The surface this binder covers on an oxidoreductase from Brevibacillus reuszeri has two parts. One is a helix bearing both nonpolar and charged side chains, and the other is a neighboring group of loops with cysteines, tyrosines and exposed backbone.

The target sequence: MHISEIRTVKKSYTFDYPGQVDCADIEVDGISFRELLESLGFDLISCLGWGAEDYQKDAISRLMLKNSGDLKENRHSLYVCPACGDMGCGGVSLEVVCTDDIVIWRDFGFEYNYGDQGVSREKLKNVGPYYFNWNNYSQEIEKTYGLGNLLPSLDISDEEIKAKLETLYNDFIKDNS

The starting design, a 70-residue minibinder: PPNDSNIGQRAMKNPEVRKEIEEIKKEDDIEEKKEQIVKAARKFAEKQGSSDAGELLDILKALLPVVMSQ

A model of the two together, with the target as the first chain:
Amino acid sequence: MHISEIRTVKKSYTFDYPGQVDCADIEVDGISFRELLESLGFDLISCLGWGAEDYQKDAISRLMLKNSGDLKENRHSLYVCPACGDMGCGGVSLEVVCTDDIVIWRDFGFEYNYGDQGVSREKLKNVGPYYFNWNNYSQEIEKTYGLGNLLPSLDISDEEIKAKLETLYNDFIKDNS
Amino acid sequence: PPNDSNIGQRAMKNPEVRKEIEEIKKEDDIEEKKEQIVKAARKFAEKQGSSDAGELLDILKALLPVVMSQ
């Protein structure tokens, strides 16, 4: 079993949409995971180090195994569409487990966060597994908070949003006579 | 900067939002539909870096008629 070194580094990328994104990229034994995925035909960036405060905290918490995975079968998002900032356009997911202070990244696949399309593993079958010491892993994952773009979370409750929607809905119903 | 002047228009061009719309359309319970619209709007607004309720309202205005359409 080879124990890999993980590093998280700040990267800047430019896309037709949403323009420039500053985020974390993950390096495993000095090799950029973004570049690995590009070589396999995926134009994705990590889910770490960019977006709203709560989104970044949630991504860190899930990859630290303080919460369950964000996908079916307890899988975790890792590399995502820059336009969506999640698995909406499809992204790279994995299984993350920890035993005896070793973190295992395994079973990489491509999936969406909707529908019943399942996990496509063919292009990713030779990626990993990777093994990290917990101390190296946890320190590098935690440091991604604010590493790139950090945006405030909305200060409005879901109840307040729903109240606005109720007004629009009532107008919509009235206007469709 | 991109020339999309309205965040609601940008939402309708977003592939994830369009996929969420299709799932929301399948929901038969109107109160559950509304809850799903609220969640989709919040998610998109936060990913756009929006911090104001006016932009959130623009997203809701864009989503509602499409979700309610055949």
């Amino acid at each position: 079993m080879h124990i890999s070194e993980i590093r998280t580094v700040k990267k800047s990328y430019t896309f037709d949409y949403p323009g420039q994104v500053d985020c974390a990229d993950i390096e495993v034994d000095g090799i950029s995971f973004r570049e690995l995925l590009e070589s396999l035909g995926f134009d994705l960036i990590s889910c770490l180090g960019w977006g709203a405060e709560d989104y970044q905290k949630d991504a860190i918490s899930r990859l630290m195994l303080k919460n369950s995975g964000d996908l079916k079968e307890n899988r975790h998002s890792l590399y995502v569409c820059p336009a969506c900032g999640d698995m909406g356009c499809g992204g790279v997911s994995l299984e993350v487990v920890c035993t005896d202070d070793i973190v295992i990244w395994r079973d990489f696949g491509f999936e969406y966060n909707y529908g019943d399309q399942g996990v496509s593993r063919e292009k990713l079958k030779n990626v990993g597994p990777y093994y990290f010491n917990w101390n190296n892993y946890s320190q590098e994952i935690e440091k991604t908070y604010g590493l790139g773009n950090l945006l405030p979370s909305l200060d409005i409750s879901d109840e307040e949003i729903k109240a606005k929607l109720e007004t629009l809905y009532n107008d919509f119903i009235k206007d469709n006579s | 900067p991109p020339n999309d002047s309205n965040i609601g228009q940008r939402a309708m061009k977003n592939p994830e939002v369009r996929k969420e719309i299709e799932e929301i359309k399948k929901e038969d319970d109107i109160e559950e539909k509304k809850e799903q619209i609220v969640k989709a709007a919040r998610k998109f607004a936060e990913k756009q870096g929006s911090s104001d309720a006016g932009e959130l309202l623009d997203i809701l205005k864009a989503l509602l008629p499409v979700v309610m359409s055949q």

Nothing here is measured in a lab: structures and outcomes alike are computed predictions. Every mutation is in the binder, and each variant is compared with the baseline, the best design up to that point.

What happens if we change Leu64 to Ala? In binder helix 4, this leucine rests against the target's Leu165, Leu168, Tyr169 and Phe172.

Prediction: The variant is strongly disfavored by the calculation, and no reliable complex emerges. Alanine's lone methyl group probably cannot fill the space among these nonpolar side chains.

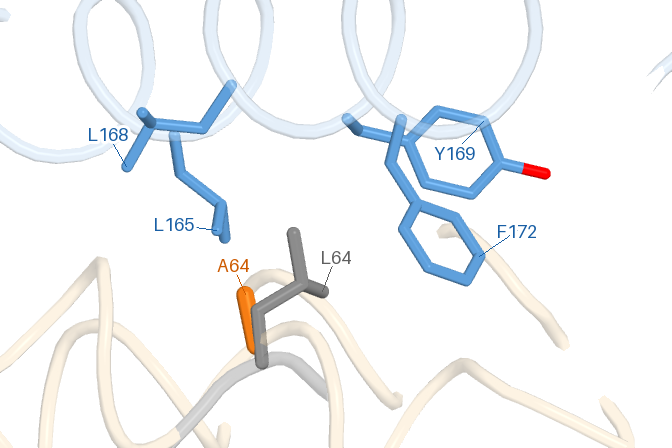
Leu64 to Ala beside target Leu165, Leu168, Tyr169 and Phe172, with the old side chain gray, the new one orange and target residues blue. In every panel, a dashed line is a polar contact in that particular model; some don't hold up in repeat predictions, and the text doesn't count them.

What about Asn14 to Asp together with Glu35 to Asp? Asn14, in a loop, grazes target Tyr17 and Ala83, while Glu35, in helix 3, forms a salt bridge with target Lys162.

Prediction: The pair is favored by the calculation and becomes the baseline. Asp14 only brushes Tyr17, Asp35 keeps the salt bridge, and binder Lys34 now also meets Lys162. These small shifts do not clearly explain the gain, and neither mutation can be credited alone.

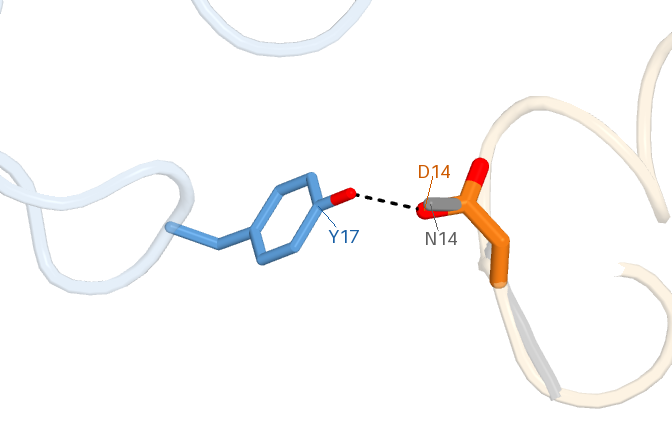
Asn14 to Asp near target Tyr17, with the old binder laid onto the new pose.

Suppose we change Arg42 to Ala and Glu46 to Ala, both in helix 3? Arg42 pairs with target Asp158, hydrogen-bonds to the backbone of Ile156 and leans on Ile161. Glu46 lies against target Ser153 and Leu154, hydrogen-bonding to the latter's backbone.

Prediction: Strongly disfavored by the calculation, this variant has no dependable placement on the target. Alanine side chains can make none of those polar bonds, a likely cause, though we cannot tell which loss matters more.

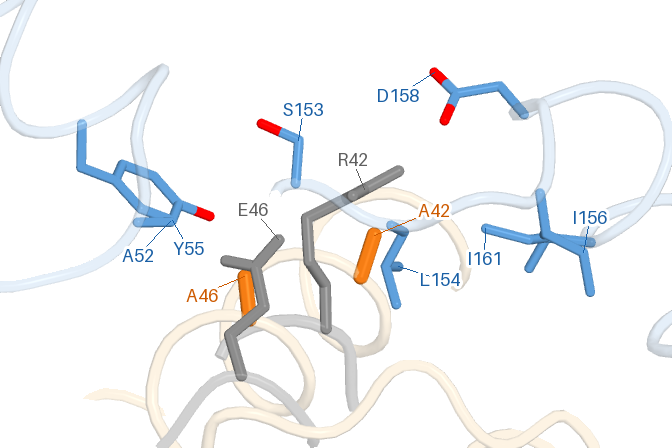
Arg42 to Ala and Glu46 to Ala, with target Ser153, Leu154, Ile156, Asp158 and Ile161.

How does Glu16 to Leu fare? This helix 2 glutamate sits against target Cys84.

Prediction: The mutation is favored by the calculation and joins the baseline. Leu16 touches target Tyr17, Ala83 and Cys84, a patch that plausibly suits hydrocarbon better than a charge. Binder Pro15 also reaches Tyr17, and binder Lys43 gains a hydrogen bond to the Cys84 backbone, although binder Lys19 leaves target Tyr114.

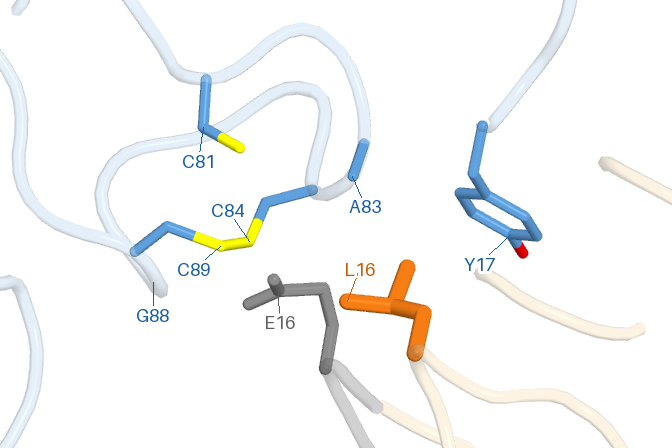
Glu16 to Leu, with target Tyr17, Ala83, Cys84 and their neighbors.

What follows from Lys19 to Trp with Leu57 to Met? Lys19, in helix 2, is only just in reach of target Cys89, and Leu57, in helix 4, contacts target Leu168.

Prediction: This combination is disfavored by the calculation. Trp19 meets target Tyr114 and Gly115, and Met57 adds target Lys164, but binder residues 14 to 16 all lose touch with target Tyr17. The new contacts may come at the cost of shifting helix 2, though the two mutations are not separated.

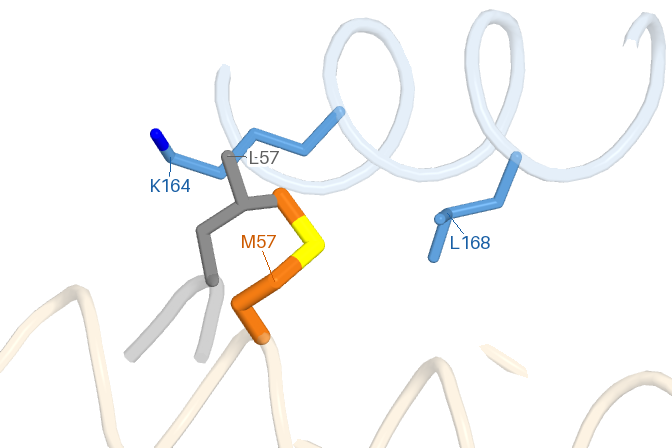
Leu57 to Met beside target Lys164 and Leu168.

And Arg42 to Phe with Leu64 to Met? The arginine engages target Ile156, Asp158 and Ile161, and the leucine sits among target Leu165, Leu168, Tyr169 and Phe172.

Prediction: The result is heavily disfavored by the calculation, with no trustworthy pose. Phenylalanine offers neither charge nor a hydrogen-bond donor, and flexible methionine may fit less snugly than leucine. Either could be responsible.

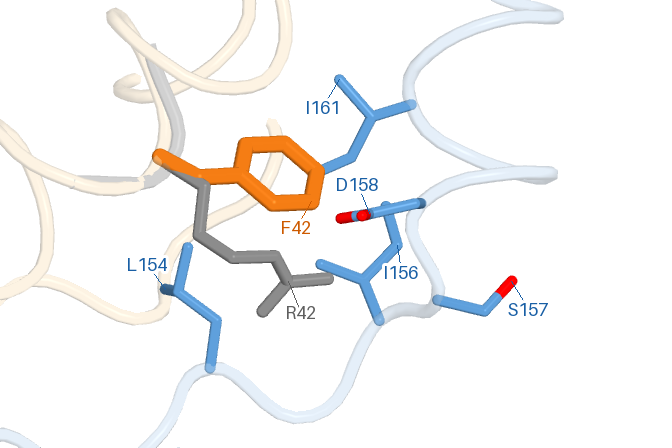
Arg42 to Phe near target Ile156, Asp158 and Ile161, with the variant laid onto the earlier design's pose.

What does Lys43 to Arg do? From helix 3, the lysine forms a salt bridge with target Asp86 and a hydrogen bond to the backbone of target Cys84.

Prediction: Although it keeps the charge, the swap is disfavored by the calculation. Arg43 hardly reaches Asp86, and binder Pro15 and Leu16 slip off target Tyr17. Lysine's compact amino group seems to fit this loop in a way arginine's broad, flat tip does not.

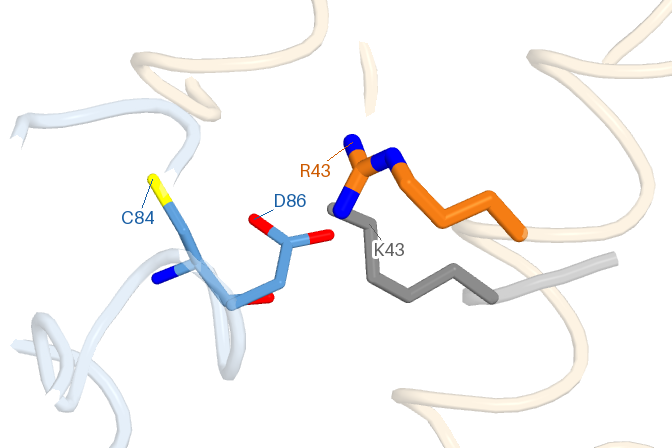
Lys43 to Arg, with target Cys84 and Asp86.

Where does Ile30 to Leu take us? This helix 3 residue lies against target Tyr169.

Prediction: The calculation finds essentially no difference, and the baseline stays. Leu30 touches the same tyrosine, so either branching pattern appears to serve.

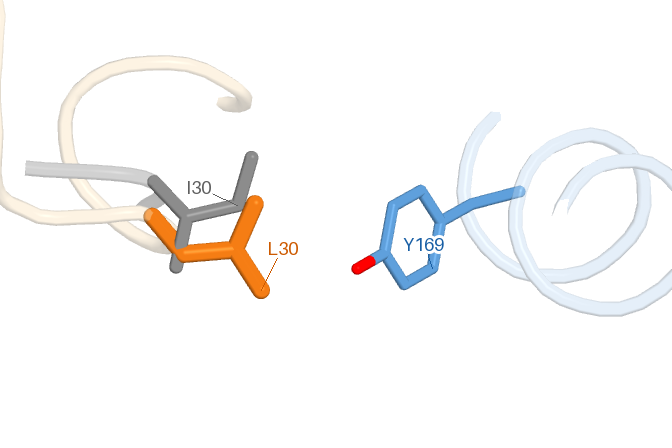
Ile30 to Leu beside target Tyr169.

How about Met68 to Phe? Near the end of helix 4, the methionine contacts target Tyr169 and Phe172.

Prediction: This variant comes out about level in the calculation and is not kept. Phe68 meets the same two rings, suggesting that an aromatic partner adds little over methionine here.

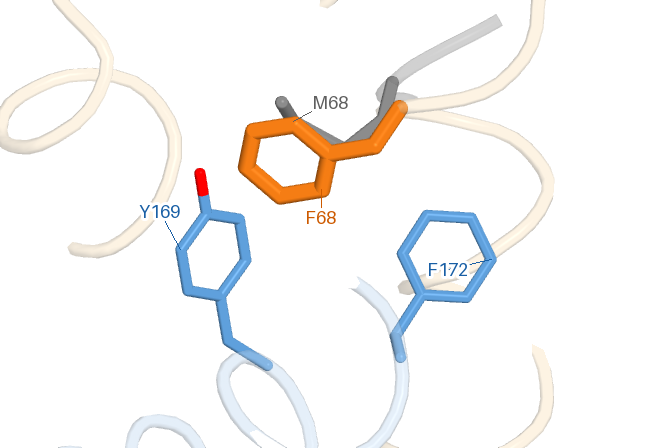
Met68 to Phe, with target Tyr169 and Phe172.

What is the effect of Lys47 to Arg? In the baseline, this helix 3 lysine hydrogen-bonds to target Tyr17.

Prediction: It is disfavored by the calculation. Arg47 keeps that bond, but binder Lys43 loses its bond to the target's Cys84 backbone. In this setting, the larger side chain may disturb its neighbor one helical turn away.

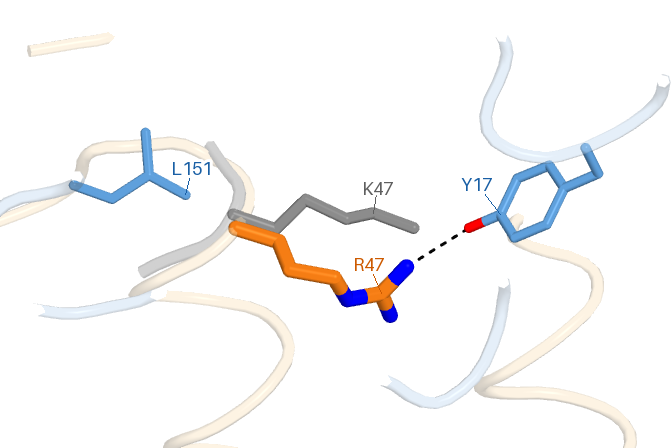
Lys47 to Arg near target Tyr17 and Leu151.

Now, what of Glu46 to Val? The glutamate touches target Ala52, Ser153 and Leu154, and accepts a hydrogen bond from the Leu154 backbone.

Prediction: Valine is disfavored by the calculation. It contacts target Leu151 and Leu154 but cannot make the hydrogen bond, and binder Lys43 and Pro65 lose their holds on target Cys84 and Phe172, respectively. Nonpolar contact apparently does not replace the polar anchor.

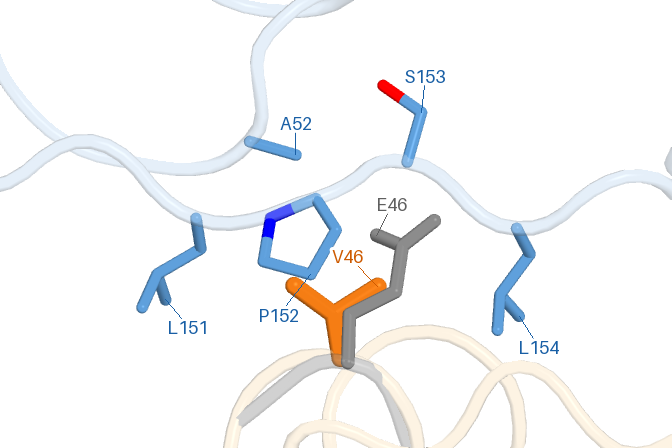
Glu46 to Val, with target Ala52 and Leu151 through Leu154.

What if Ile30 to Leu, Lys47 to Arg and Ala53 to Ile come together? Ile30 touches target Tyr169, Lys47 bonds to target Tyr17, and Ala53, in helix 4, has no consistent partner.

Prediction: The trio is favored by the calculation, and all three enter the baseline. Leu30 keeps Tyr169, Arg47 now bonds to the backbone of target Ala83 and Cys84, and Ile53 reaches target Ile156 and Lys164. Since the first two mutations do not help singly, the added packing of Ile53 is a plausible contributor. It is never tested alone, however, and arginine's new partners may matter too.

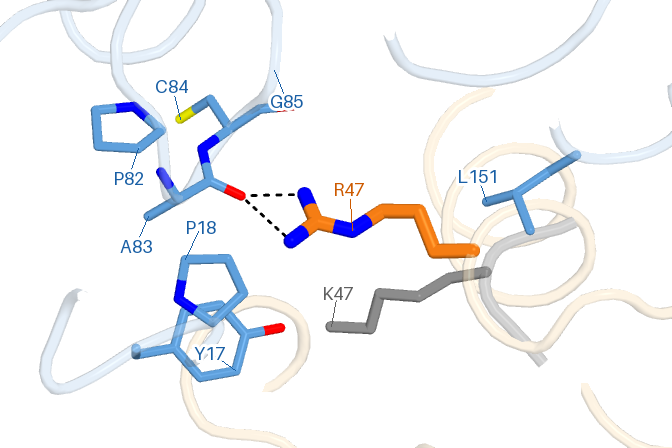
Lys47 to Arg, with target Tyr17, Ala83, Cys84 and nearby loop residues.

How does Lys43 to Arg behave on this baseline? The lysine still holds target Asp86 and the Cys84 backbone.

Prediction: Here it is strongly disfavored by the calculation. Arg43 makes no lasting contact with the target, which again suggests that positive charge alone is not enough.

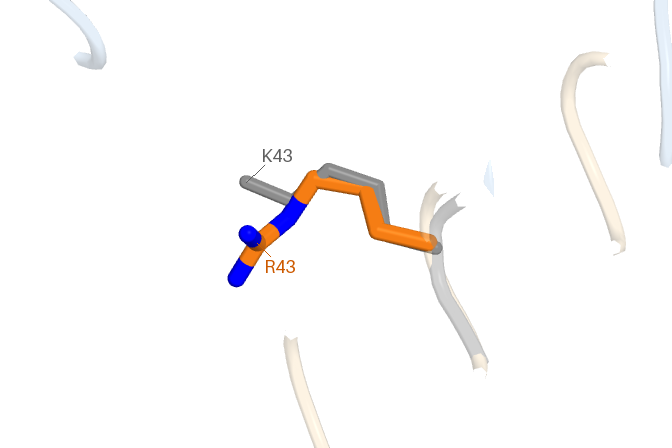
Lys43 to Arg, with the old binder laid onto the new pose and no target residue close enough to be drawn.

What should we expect from Lys34 to Tyr, Ile53 to Val and Leu56 to Phe? Lys34, in helix 3, lies across target Lys162, Leu165 and Tyr169 and pairs with Glu166. In helix 4, Ile53 touches target Ile156 and Lys164, and Leu56 touches target Leu154, Ile156 and Ile161.

Prediction: The set is disfavored by the calculation, and by a wide margin. Tyr34 cannot form the salt bridge, Val53 trades Lys164 for target Asp155, and Phe56 loses Ile156. Binder Asp35 also parts from Lys162. Lost charge pairs and altered packing may both contribute, but no single mutation can be blamed.

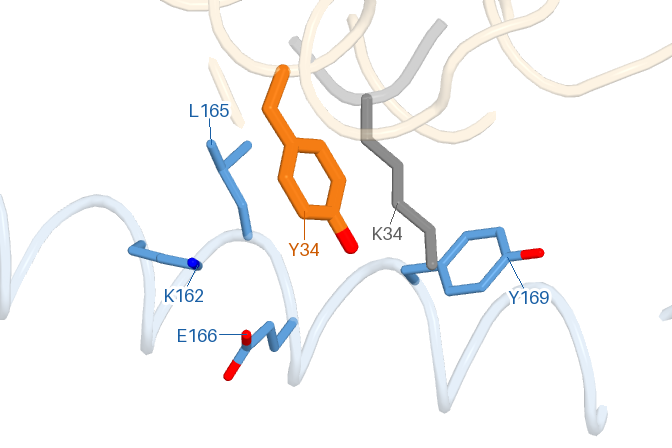
Lys34 to Tyr, with target Lys162, Leu165, Glu166 and Tyr169.

And if we change Lys43 to Met? The amino group of this lysine links target Asp86 and the Cys84 backbone.

Prediction: Methionine is sharply disfavored by the calculation. It rests against Asp86 without either polar bond, and binder Asp14 and Pro15 lose target Tyr17. A similar shape without the amino group seems insufficient.

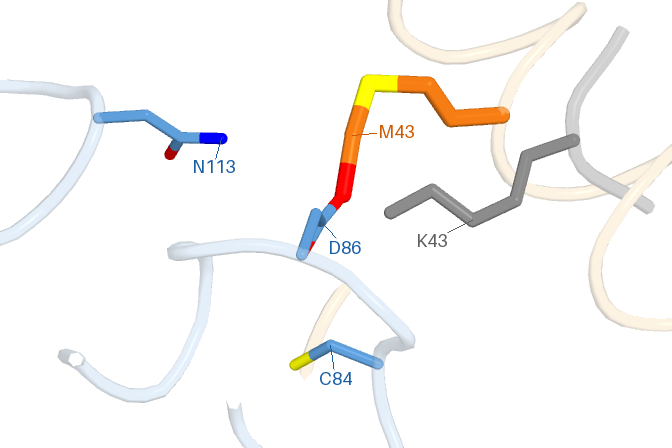
Lys43 to Met near target Cys84, Asp86 and Asn113.

What comes of Leu16 to Val? On the current baseline, the leucine touches target Tyr17 and Cys84.

Prediction: Valine is favored by the calculation and is carried forward. It contacts both of those and target Ala83, while binder Lys19 and Glu23 reach target Cys89 and Tyr114, respectively. The smaller nonpolar side chain may let helix 2 settle closer, even though binder Glu20 now approaches the like charge of target Asp86.

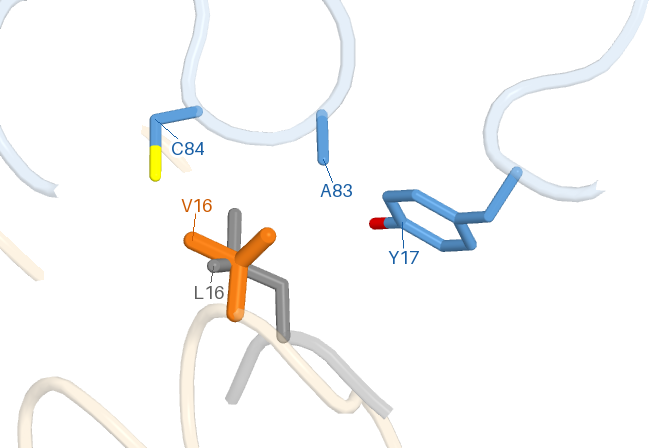
Leu16 to Val, with target Tyr17, Ala83 and Cys84.

How do Arg42 to Lys, Lys43 to Asn and Ser51 to Thr fare together? Arg42 engages target Ile156, Asp158 and Ile161, Lys43 holds target Cys84 and Asp86, and Ser51, in a loop, skims target Leu154.

Prediction: This variant is strongly disfavored by the calculation. Lys42 keeps Asp158 and Ile161 but loses the Ile156 backbone bond, Asn43 retains only a hydrogen bond to Asp86, and Thr51 meets target Pro152. Losing two backbone bonds and a salt bridge is the likely cost, though the shares are unknown.

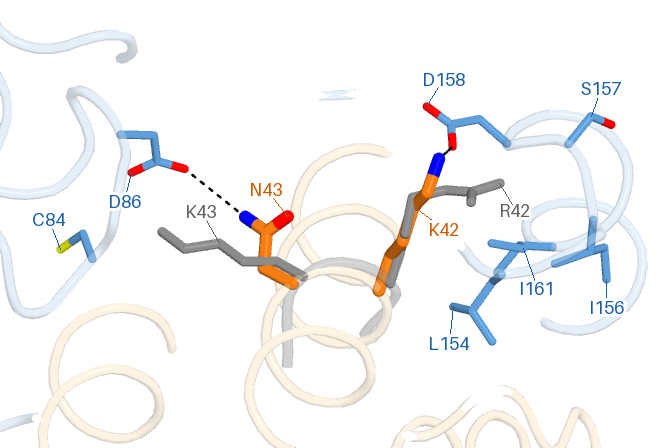
Arg42 to Lys and Lys43 to Asn, with target Cys84, Asp86, Ile156, Asp158 and Ile161.

The best design overall is the baseline carrying Asp14, Val16, Leu30, Asp35, Arg47 and Ile53. It is strongly favored by the calculation over the start, and its interface is predicted with confidence.

Its sequence: PPNDSNIGQRAMKDPVVRKEIEEIKKEDDLEEKKDQIVKAARKFAERQGSSDIGELLDILKALLPVVMSQ

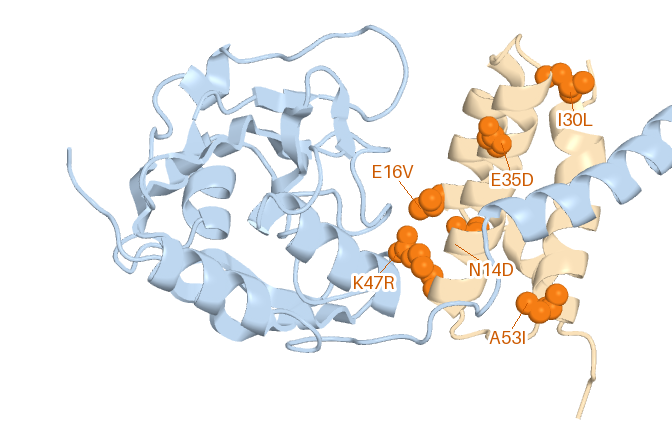
The whole final complex, with the target pale blue, the binder pale orange and side chains that differ from the start as orange spheres.

What, then, does this target want? Along its helix, the predictions favor nonpolar bulk: leucine at binder position 64 against target Leu165, Leu168, Tyr169 and Phe172, with some freedom at positions 30 and 68. The best design also sets Ile53 against target Ile156 and Lys164, and pairs Lys34 and Asp35 with target Glu166 and Lys162.

At the loops, the predictions favor a small nonpolar residue at binder position 16, valine over leucine and leucine over glutamate. They also favor polar side chains that reach the target's backbone: Lys43 for Cys84 and the charge of Asp86, Glu46 for Leu154, and probably Arg42 for Ile156 and the charge of Asp158, although Arg42 is only changed alongside other residues. Arg47 is favored only in combination.

They argue against shrinking Leu64 to alanine, giving up the carboxylate of Glu46, or replacing Lys43, even with another positively charged residue.